Reshaping a minibinder against a bacterial DUF3892 protein

Our target was a bacterial protein containing a DUF3892 domain. The binding site spread across a helix, neighboring strands and the loops around them.

The target sequence: MAIRITCISKDNGYHENPNLAITHLGWINEETKESGKSTRLEIYFWIKNKNGYAYVTDVYGNRVKVITAETAHGTQYLKTEADNTVRNNLLSLPECK

The starting minibinder, 85 residues long: LNYRRIRRIFRRYMRRIVKKLFGIKDEEELNDQLEQLFMVFELMLRGNEELVRFMLSKLSKKQQRELIRHMREFKRIVEAEEAAQ

In silico complex, binder last:
Amino acid sequence: MAIRITCISKDNGYHENPNLAITHLGWINEETKESGKSTRLEIYFWIKNKNGYAYVTDVYGNRVKVITAETAHGTQYLKTEADNTVRNNLLSLPECK
Amino acid sequence: LNYRRIRRIFRRYMRRIVKKLFGIKDEEELNDQLEQLFMVFELMLRGNEELVRFMLSKLSKKQQRELIRHMREFKRIVEAEEAAQ
């Protein structure tokens, strides 16, 4: 099962790692057309422990994989795989409505 | 109570508890932990006890016990306030 991340929700706090501002992510399963909004921990768990595949679509239409990460202090978060850009494609997504 | 209000009250209530329980001295680390724990609390409000236990499982048993106790108490307060509206 694969989901496309379509939007993010952010807190209003300062984060040295801007990925930590992301609290929730909106998604759609393009095969079933099911959609939802989940906490970053739900998506983290699904990718890490359920072999979930999540991606974003970059400006060129390519899939960029969403992966799990942890800070040195054990905070669990999500980021895009480094590909042809230094930008984090998750942070470029629109705010969820 | 809305999401932003509940988050603010949760962070205020839990701040001293988390700081003491984890021995945190750095303010950025404390803020990251409070945010992660609020997401765990959100899962608890939704009744996802399995995921709550998973996310806390890497902590010591004392840490797990204390965090769950305090989160359940806060959950009762939030639910009582919602029922009163």
């Amino acid at each position: 099962m694969a989901i496309r991340i379509t939007c993010i929700s952010k807190d209003n706090g300062y984060h040295e790692n801007p990925n930590l501002a992301i609290t929730h992510l909106g998604w759609i399963n393009e095969e079933t057309k099911e959609s939802g909004k989940s906490t970053r921990l739900e998506i983290y768990f699904w990718i890490k422990n359920k072999n979930g595949y999540a991606y974003v679509t970059d400006v060129y239409g390519n899939r960029v994989k969403v992966i799990t990460a942890e800070t040195a202090h054990g905070t669990q978060y999500l980021k895009t795989e480094a590909d042809n850009t230094v930008r984090n494609n998750l942070l470029s997504l629109p705010e969820c409505k | 109570l809305n999401y932003r209000r509940i988050r603010r009250i949760f962070r205020r209530y839990m701040r001293r508890i988390v700081k003491k329980l984890f021995g945190i001295k750095d303010e950025e680390e404390l803020n990251d932990q409070l945010e992660q724990l609020f997401m765990v609390f959100e899962l608890m409000l939704r009744g996802n006890e399995e995921l709550v236990r998973f996310m806390l499982s890497k902590l010591s048993k004392k840490q797990q016990r204390e965090l769950i106790r305090h989160m359940r108490e806060f959950k009762r307060i939030v639910e009582a306030e919602e029922a009163a509206q």

All structures and effects on binding here were computed, and none was tested by experiment.

The binder's second helix lay across the site, with Q36, M39 and L43 along the target stretch from R40 to E42. Its first helix reached target D11 and H24, and its third covered target F45. Both chains had an E42, so keep an eye on which is which. Every change was made in the binder, each time on the running best.

We began with Y3R+F54E, which was predicted to be neutral. In the first helix, tyrosine had rested against target H24, which arginine only grazed. In the third, glutamate kept phenylalanine's contact with target F45 and formed a hydrogen bond to target N49, while binder Q36 lost one to target Q76. Gains and losses may have cancelled.

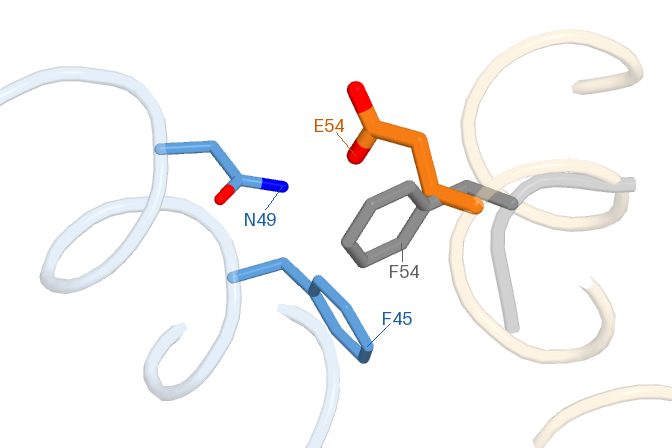
F54E beside target F45 and N49, with the old side chain gray, the new one orange and target residues blue. Only one of the repeated predictions is pictured each time, with dashes for its possible hydrogen bonds; some don't hold up in repeat predictions, and the text doesn't count them.

Mutant R4Y+E29N behaved, in the model, like the running best. Arginine 4 had only brushed target N12, and tyrosine found no lasting partner. Asparagine 29, early in the second helix, stayed against target H73 without glutamate's hydrogen bond, suggesting that this bond was dispensable here.

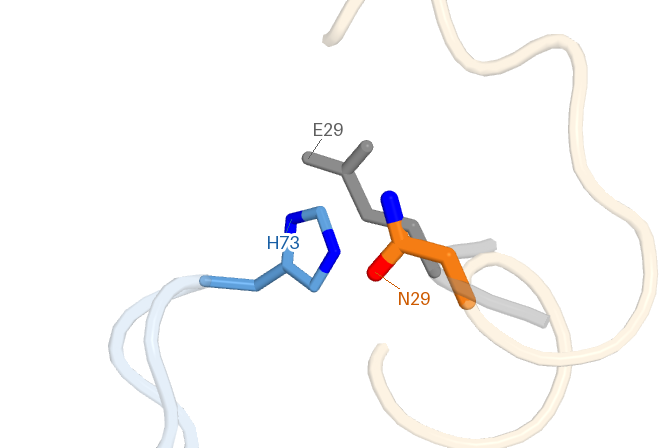
E29N next to target H73.

Once D32T was in the sequence, predicted affinity was lower. The aspartate, in the second helix, had made only glancing contact with target H15, L20 and T75, and the mutant could not be placed reliably. Threonine's branched side chain tends to suit helices poorly, but the contacts themselves did not explain the loss.

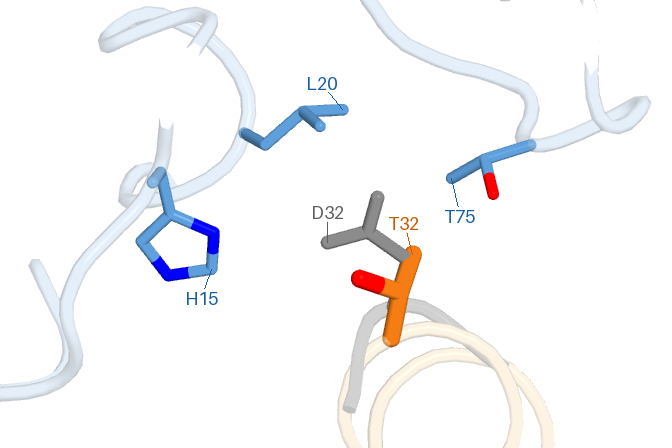
D32T among target H15, L20 and T75.

For L43K, the prediction was a large setback. Leucine in the second helix had leaned against target E42, and with lysine the binding arrangement became uncertain. You might expect lysine to welcome a neighboring glutamate, but this spot probably needed a nonpolar side chain against the glutamate's carbon stem.

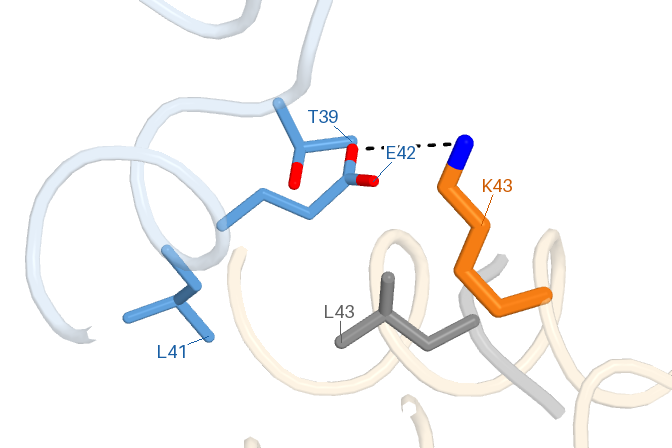
L43K with target T39, L41 and E42.

Mutant Y3S+N48V was modeled as equivalent to the running best. Serine gave up tyrosine's contact with target H24, and valine, in a binder loop, lost a faint contact with target E42. Elsewhere, binder E50 gained a salt bridge to target K50. Either the lost contacts mattered little or the bridge made up for them.

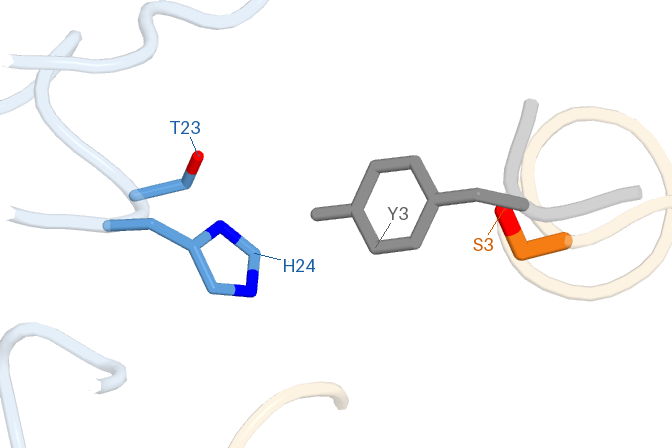
Y3S near target T23 and H24.

With Y3R+E42M in place, computed affinity fell. Binder Y3 and E42 had both lain against target H24, with the glutamate also hydrogen bonding to it, and the mutant had no dependable placement. Methionine cannot offer a comparable bond, which made it a plausible cause, although it was not tested alone.

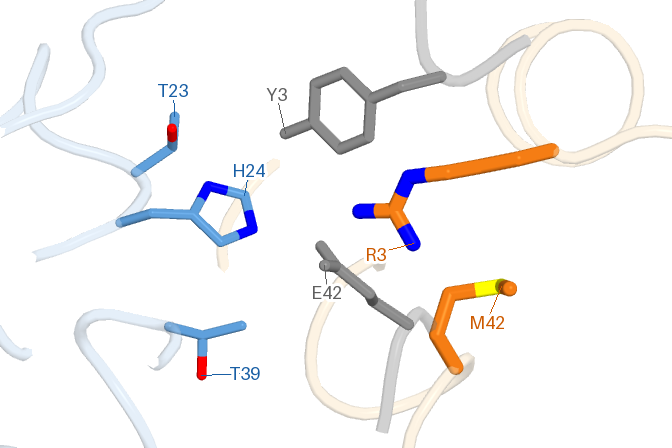
E42M and Y3R with target T23, H24 and T39.

The computed verdict on Q36D was a setback. From the middle of the second helix, glutamine had touched target L41 and T75 and hydrogen bonded to target Q76, including its backbone. No trustworthy complex emerged with aspartate, which is shorter and lacks the amide's hydrogen bond donor, so it probably could not do the same job.

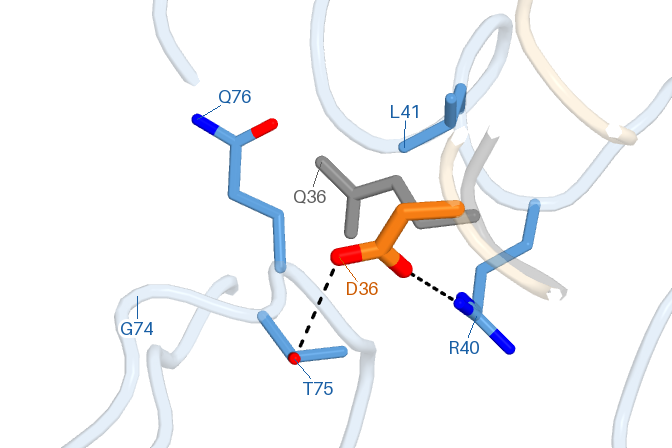
Q36D amid target R40, L41, G74, T75 and Q76.

Mutant K58V came out as a weaker predicted binder. Lysine in the third helix had formed a salt bridge with target E70, which a short, uncharged valine cannot do. Losing that pairing was a likely reason, though the mutant's position on the target was too uncertain to inspect.

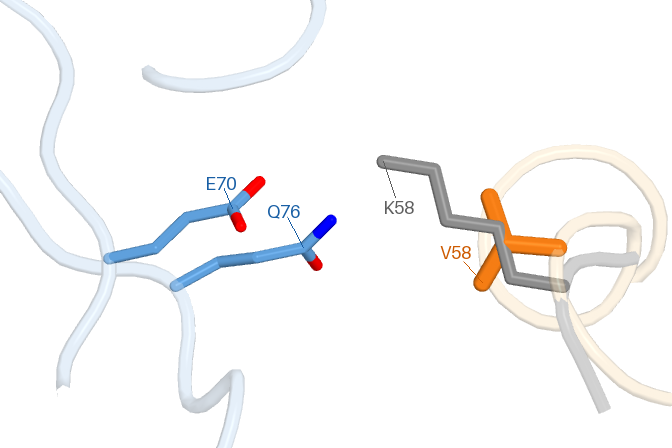
K58V near target E70 and Q76.

After R46L went in, expected affinity was about unchanged. Arginine, late in the second helix, had made a salt bridge with target E42, whereas leucine held no stable contact. Binder E42 meanwhile settled against target T39. Apparently, not every salt bridge was equally hard to replace. The starting design remained the running best.

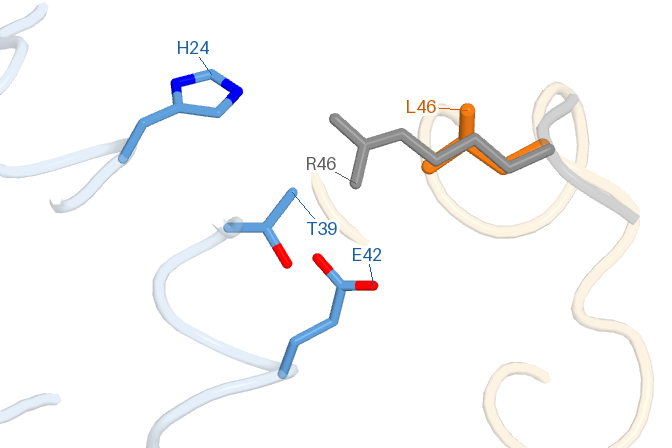
R46L with target H24, T39 and E42.

For F54E alone, the prediction was an improvement, and it became the running best. Glutamate stayed against target F45 and turned a simple contact with target N49 into a hydrogen bond, perhaps suiting this polar edge. Binder M39 and M55 gained contacts with target T39 and E42, respectively, while binder Q36 lost a bond to target Q76 and binder L51 left target F45. The comparison with Y3R+F54E suggested that Y3R had masked the benefit.

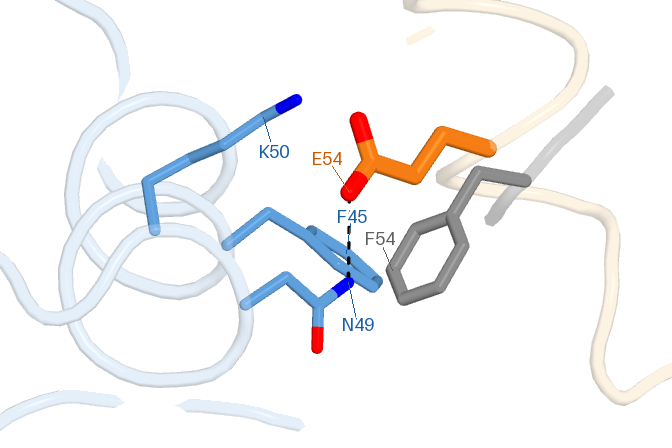
F54E beside target F45, N49 and K50.

Mutant E35Q+M39I behaved as a greatly improved binder in the model, and both changes were carried forward. Glutamate 35, in the second helix, had sat close to the like charge of target D11. Glutamine kept the contact with target T23 and hydrogen bonded to target D11, R40 and the backbone of L20. Isoleucine 39 covered the same target residues as methionine: T23, T39, R40 and L41. Binder E42 also gained contact with target H24. Trading repulsion for hydrogen bonds was an attractive explanation, but isoleucine's fit could have contributed too.

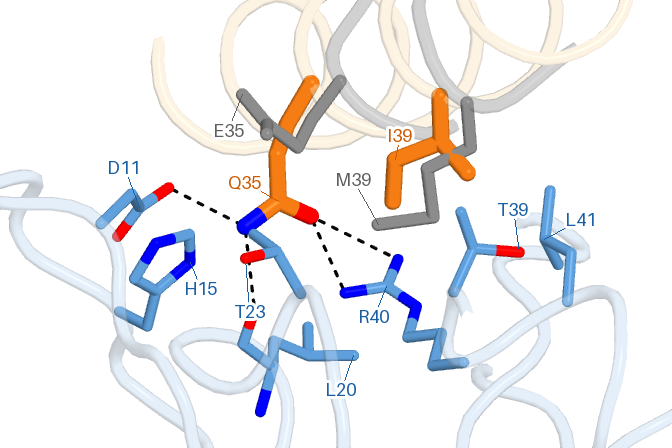
M39I and E35Q with target D11, H15, L20, T23, T39, R40 and L41.

Once N31I+D32R was introduced, predicted affinity was much lower. Neither asparagine nor isoleucine at binder position 31 engaged the target consistently. Arginine 32 rested on target L20, which aspartate had only skimmed. The charge reversal may have been costly, but the contacts offered no clear explanation.

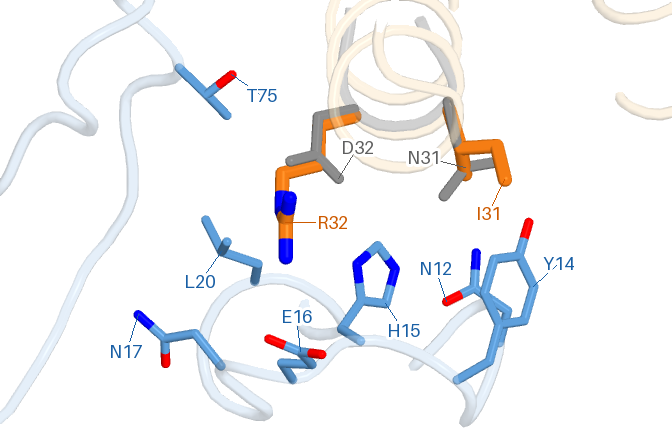
D32R and N31I with target N12, Y14, H15, E16, N17, L20 and T75.

M55Q amounted to a neutral change in the prediction. Methionine in the third helix had nestled against target L41 and F45, while glutamine only brushed those residues and target Q76. Binder L43 picked up contact with target L41, possibly compensating for the looser hydrophobic cover.

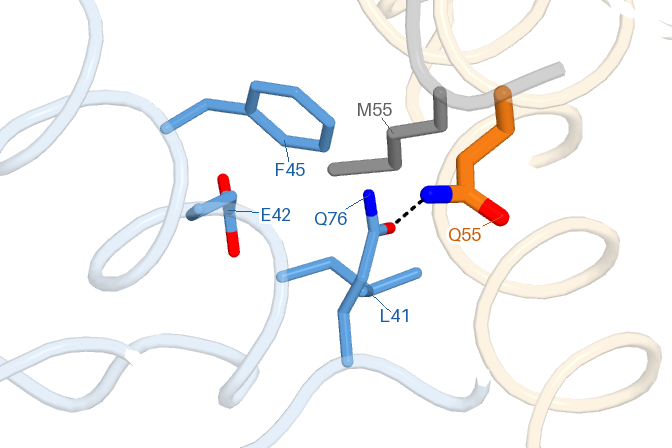
M55Q near target L41, E42, F45 and Q76.

Mutant D32L+E54F was computed to bind about as well as the running best. Leucine settled against target L20, and the restored phenylalanine touched target F45 without bonding to target N49. Binder Q36 gained a hydrogen bond to target R40, while binder M55 left target F45. Leucine may have offset the reversal of an earlier gain, but neither change was kept.

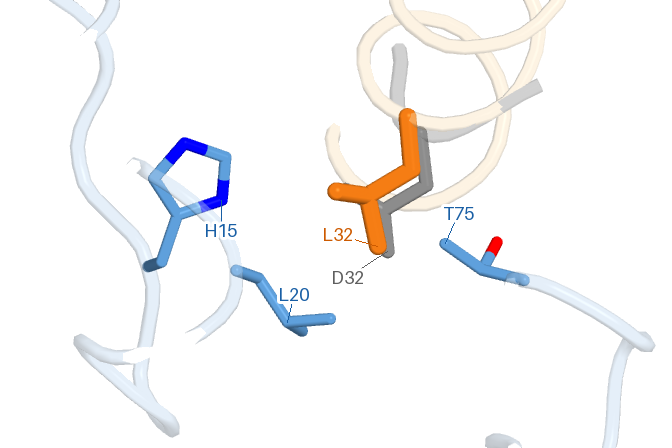
D32L among target H15, L20 and T75.

With N31V+E42A in the sequence, modeled affinity dropped sharply. Binder position 31 had no regular partner before or after, whereas alanine 42 lost both the hydrogen bond and the close fit to target H24. That pointed toward the binder's glutamate again, although valine might also have unsettled the second helix.

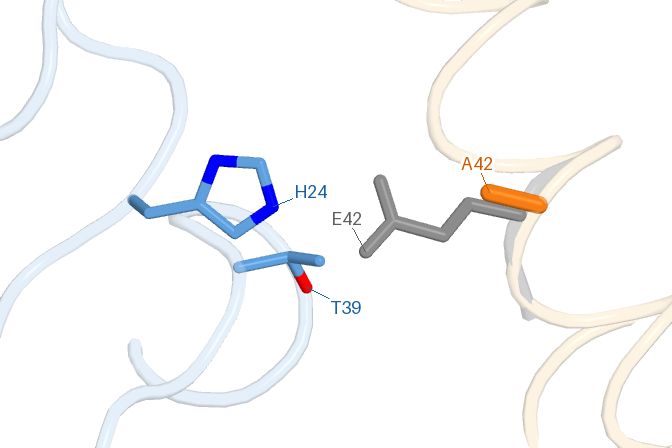
E42A beside target H24 and T39.

The predicted result for E29H+V40F was an improvement, and this pair joined the running best. Glutamate 29 by then merely touched target H73, and histidine added a hydrogen bond to it. Valine 40 had grazed target L41, while phenylalanine made no persistent target contact. Elsewhere, binder R7 met target D11 and binder E50 bridged to target K50, while binder Q33, Q36 and M55 lost interactions with target H73, T75 and F45, respectively. The histidine pairing may have helped, but an indirect effect of phenylalanine could not be excluded.

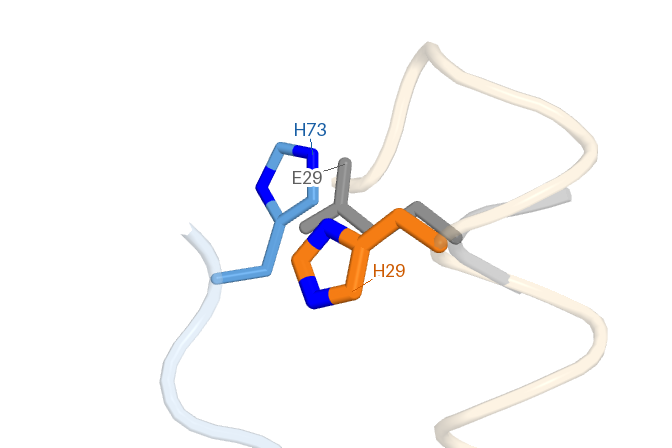
E29H next to target H73.

Mutant E42Q+L51R behaved as a severely compromised binder in the prediction. Binder E42 had hydrogen bonded to target H24, and L51, in the third helix, had fitted against target L41, E42 and F45. The mutant could not be positioned with any certainty. Putting a charge on that largely hydrophobic patch, removing one beside target H24, or both could have been responsible.

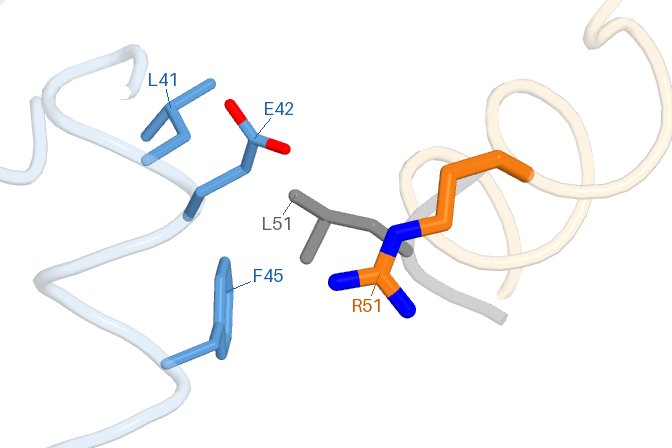
L51R, laid onto the earlier design's pose, with target L41, E42 and F45.

Once H29F+L43I was in place, expected affinity stayed about level, and the pair was not adopted. Phenylalanine lay against target H73 without histidine's hydrogen bond, and isoleucine preserved leucine's contact with target E42. Binder F40 and M55 gained contacts with target L41 and E42, and binder E54 replaced E50 as the partner of target K50. Binder R7 and I39 lost their packing against target D11 and T23. Keeping a ring at 29 and a nonpolar group at 43 may have been enough.

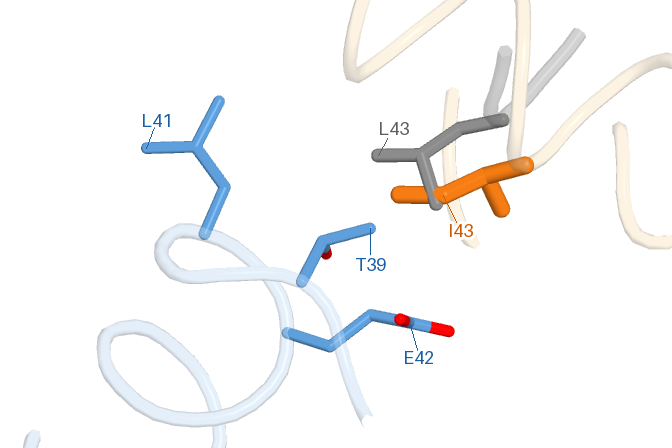
L43I with target T39, L41 and E42.

The best design overall therefore carried E29H+E35Q+M39I+V40F+F54E. It was predicted to bind far better than the start, with a confidently modeled interface.

Its sequence: LNYRRIRRIFRRYMRRIVKKLFGIKDEEHLNDQLQQLFIFFELMLRGNEELVREMLSKLSKKQQRELIRHMREFKRIVEAEEAAQ

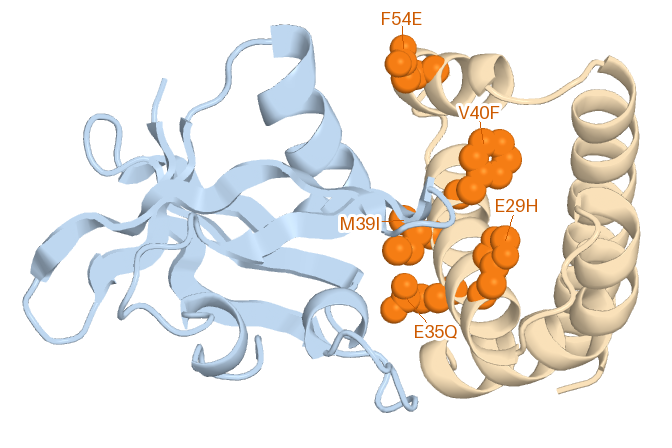
The whole final complex, with the target pale blue, the binder pale orange and side chains that differ from the start as orange spheres.

So what did this target want? The predictions favored an interface carried by the binder's second helix. The largest gain paired a neutral amide at 35, bonding to target D11, R40 and the L20 backbone, with isoleucine at 39 against target T23, T39 and L41. Around that center, they favored glutamine at 36 reaching target Q76, a nonpolar side chain at 43, and glutamate at 42 facing target H24. Every mutant that replaced that glutamate fared worse, though each carried a second change.

Toward the edges, the predictions favored histidine at binder position 29 beside target H73, together with phenylalanine at 40. In the third helix, they supported glutamate at 54 near target N49 and K50, lysine at 58, and probably leucine at 51 over target L41 and F45. Binder positions 46 and 55 were more forgiving.

The models argued against lysine at binder position 43, aspartate at 36, valine at 58 and threonine at 32. On the less certain evidence of paired changes, they also discouraged arginine at 32 or 51, branched nonpolar residues at 31, and an acid at 35 next to target D11.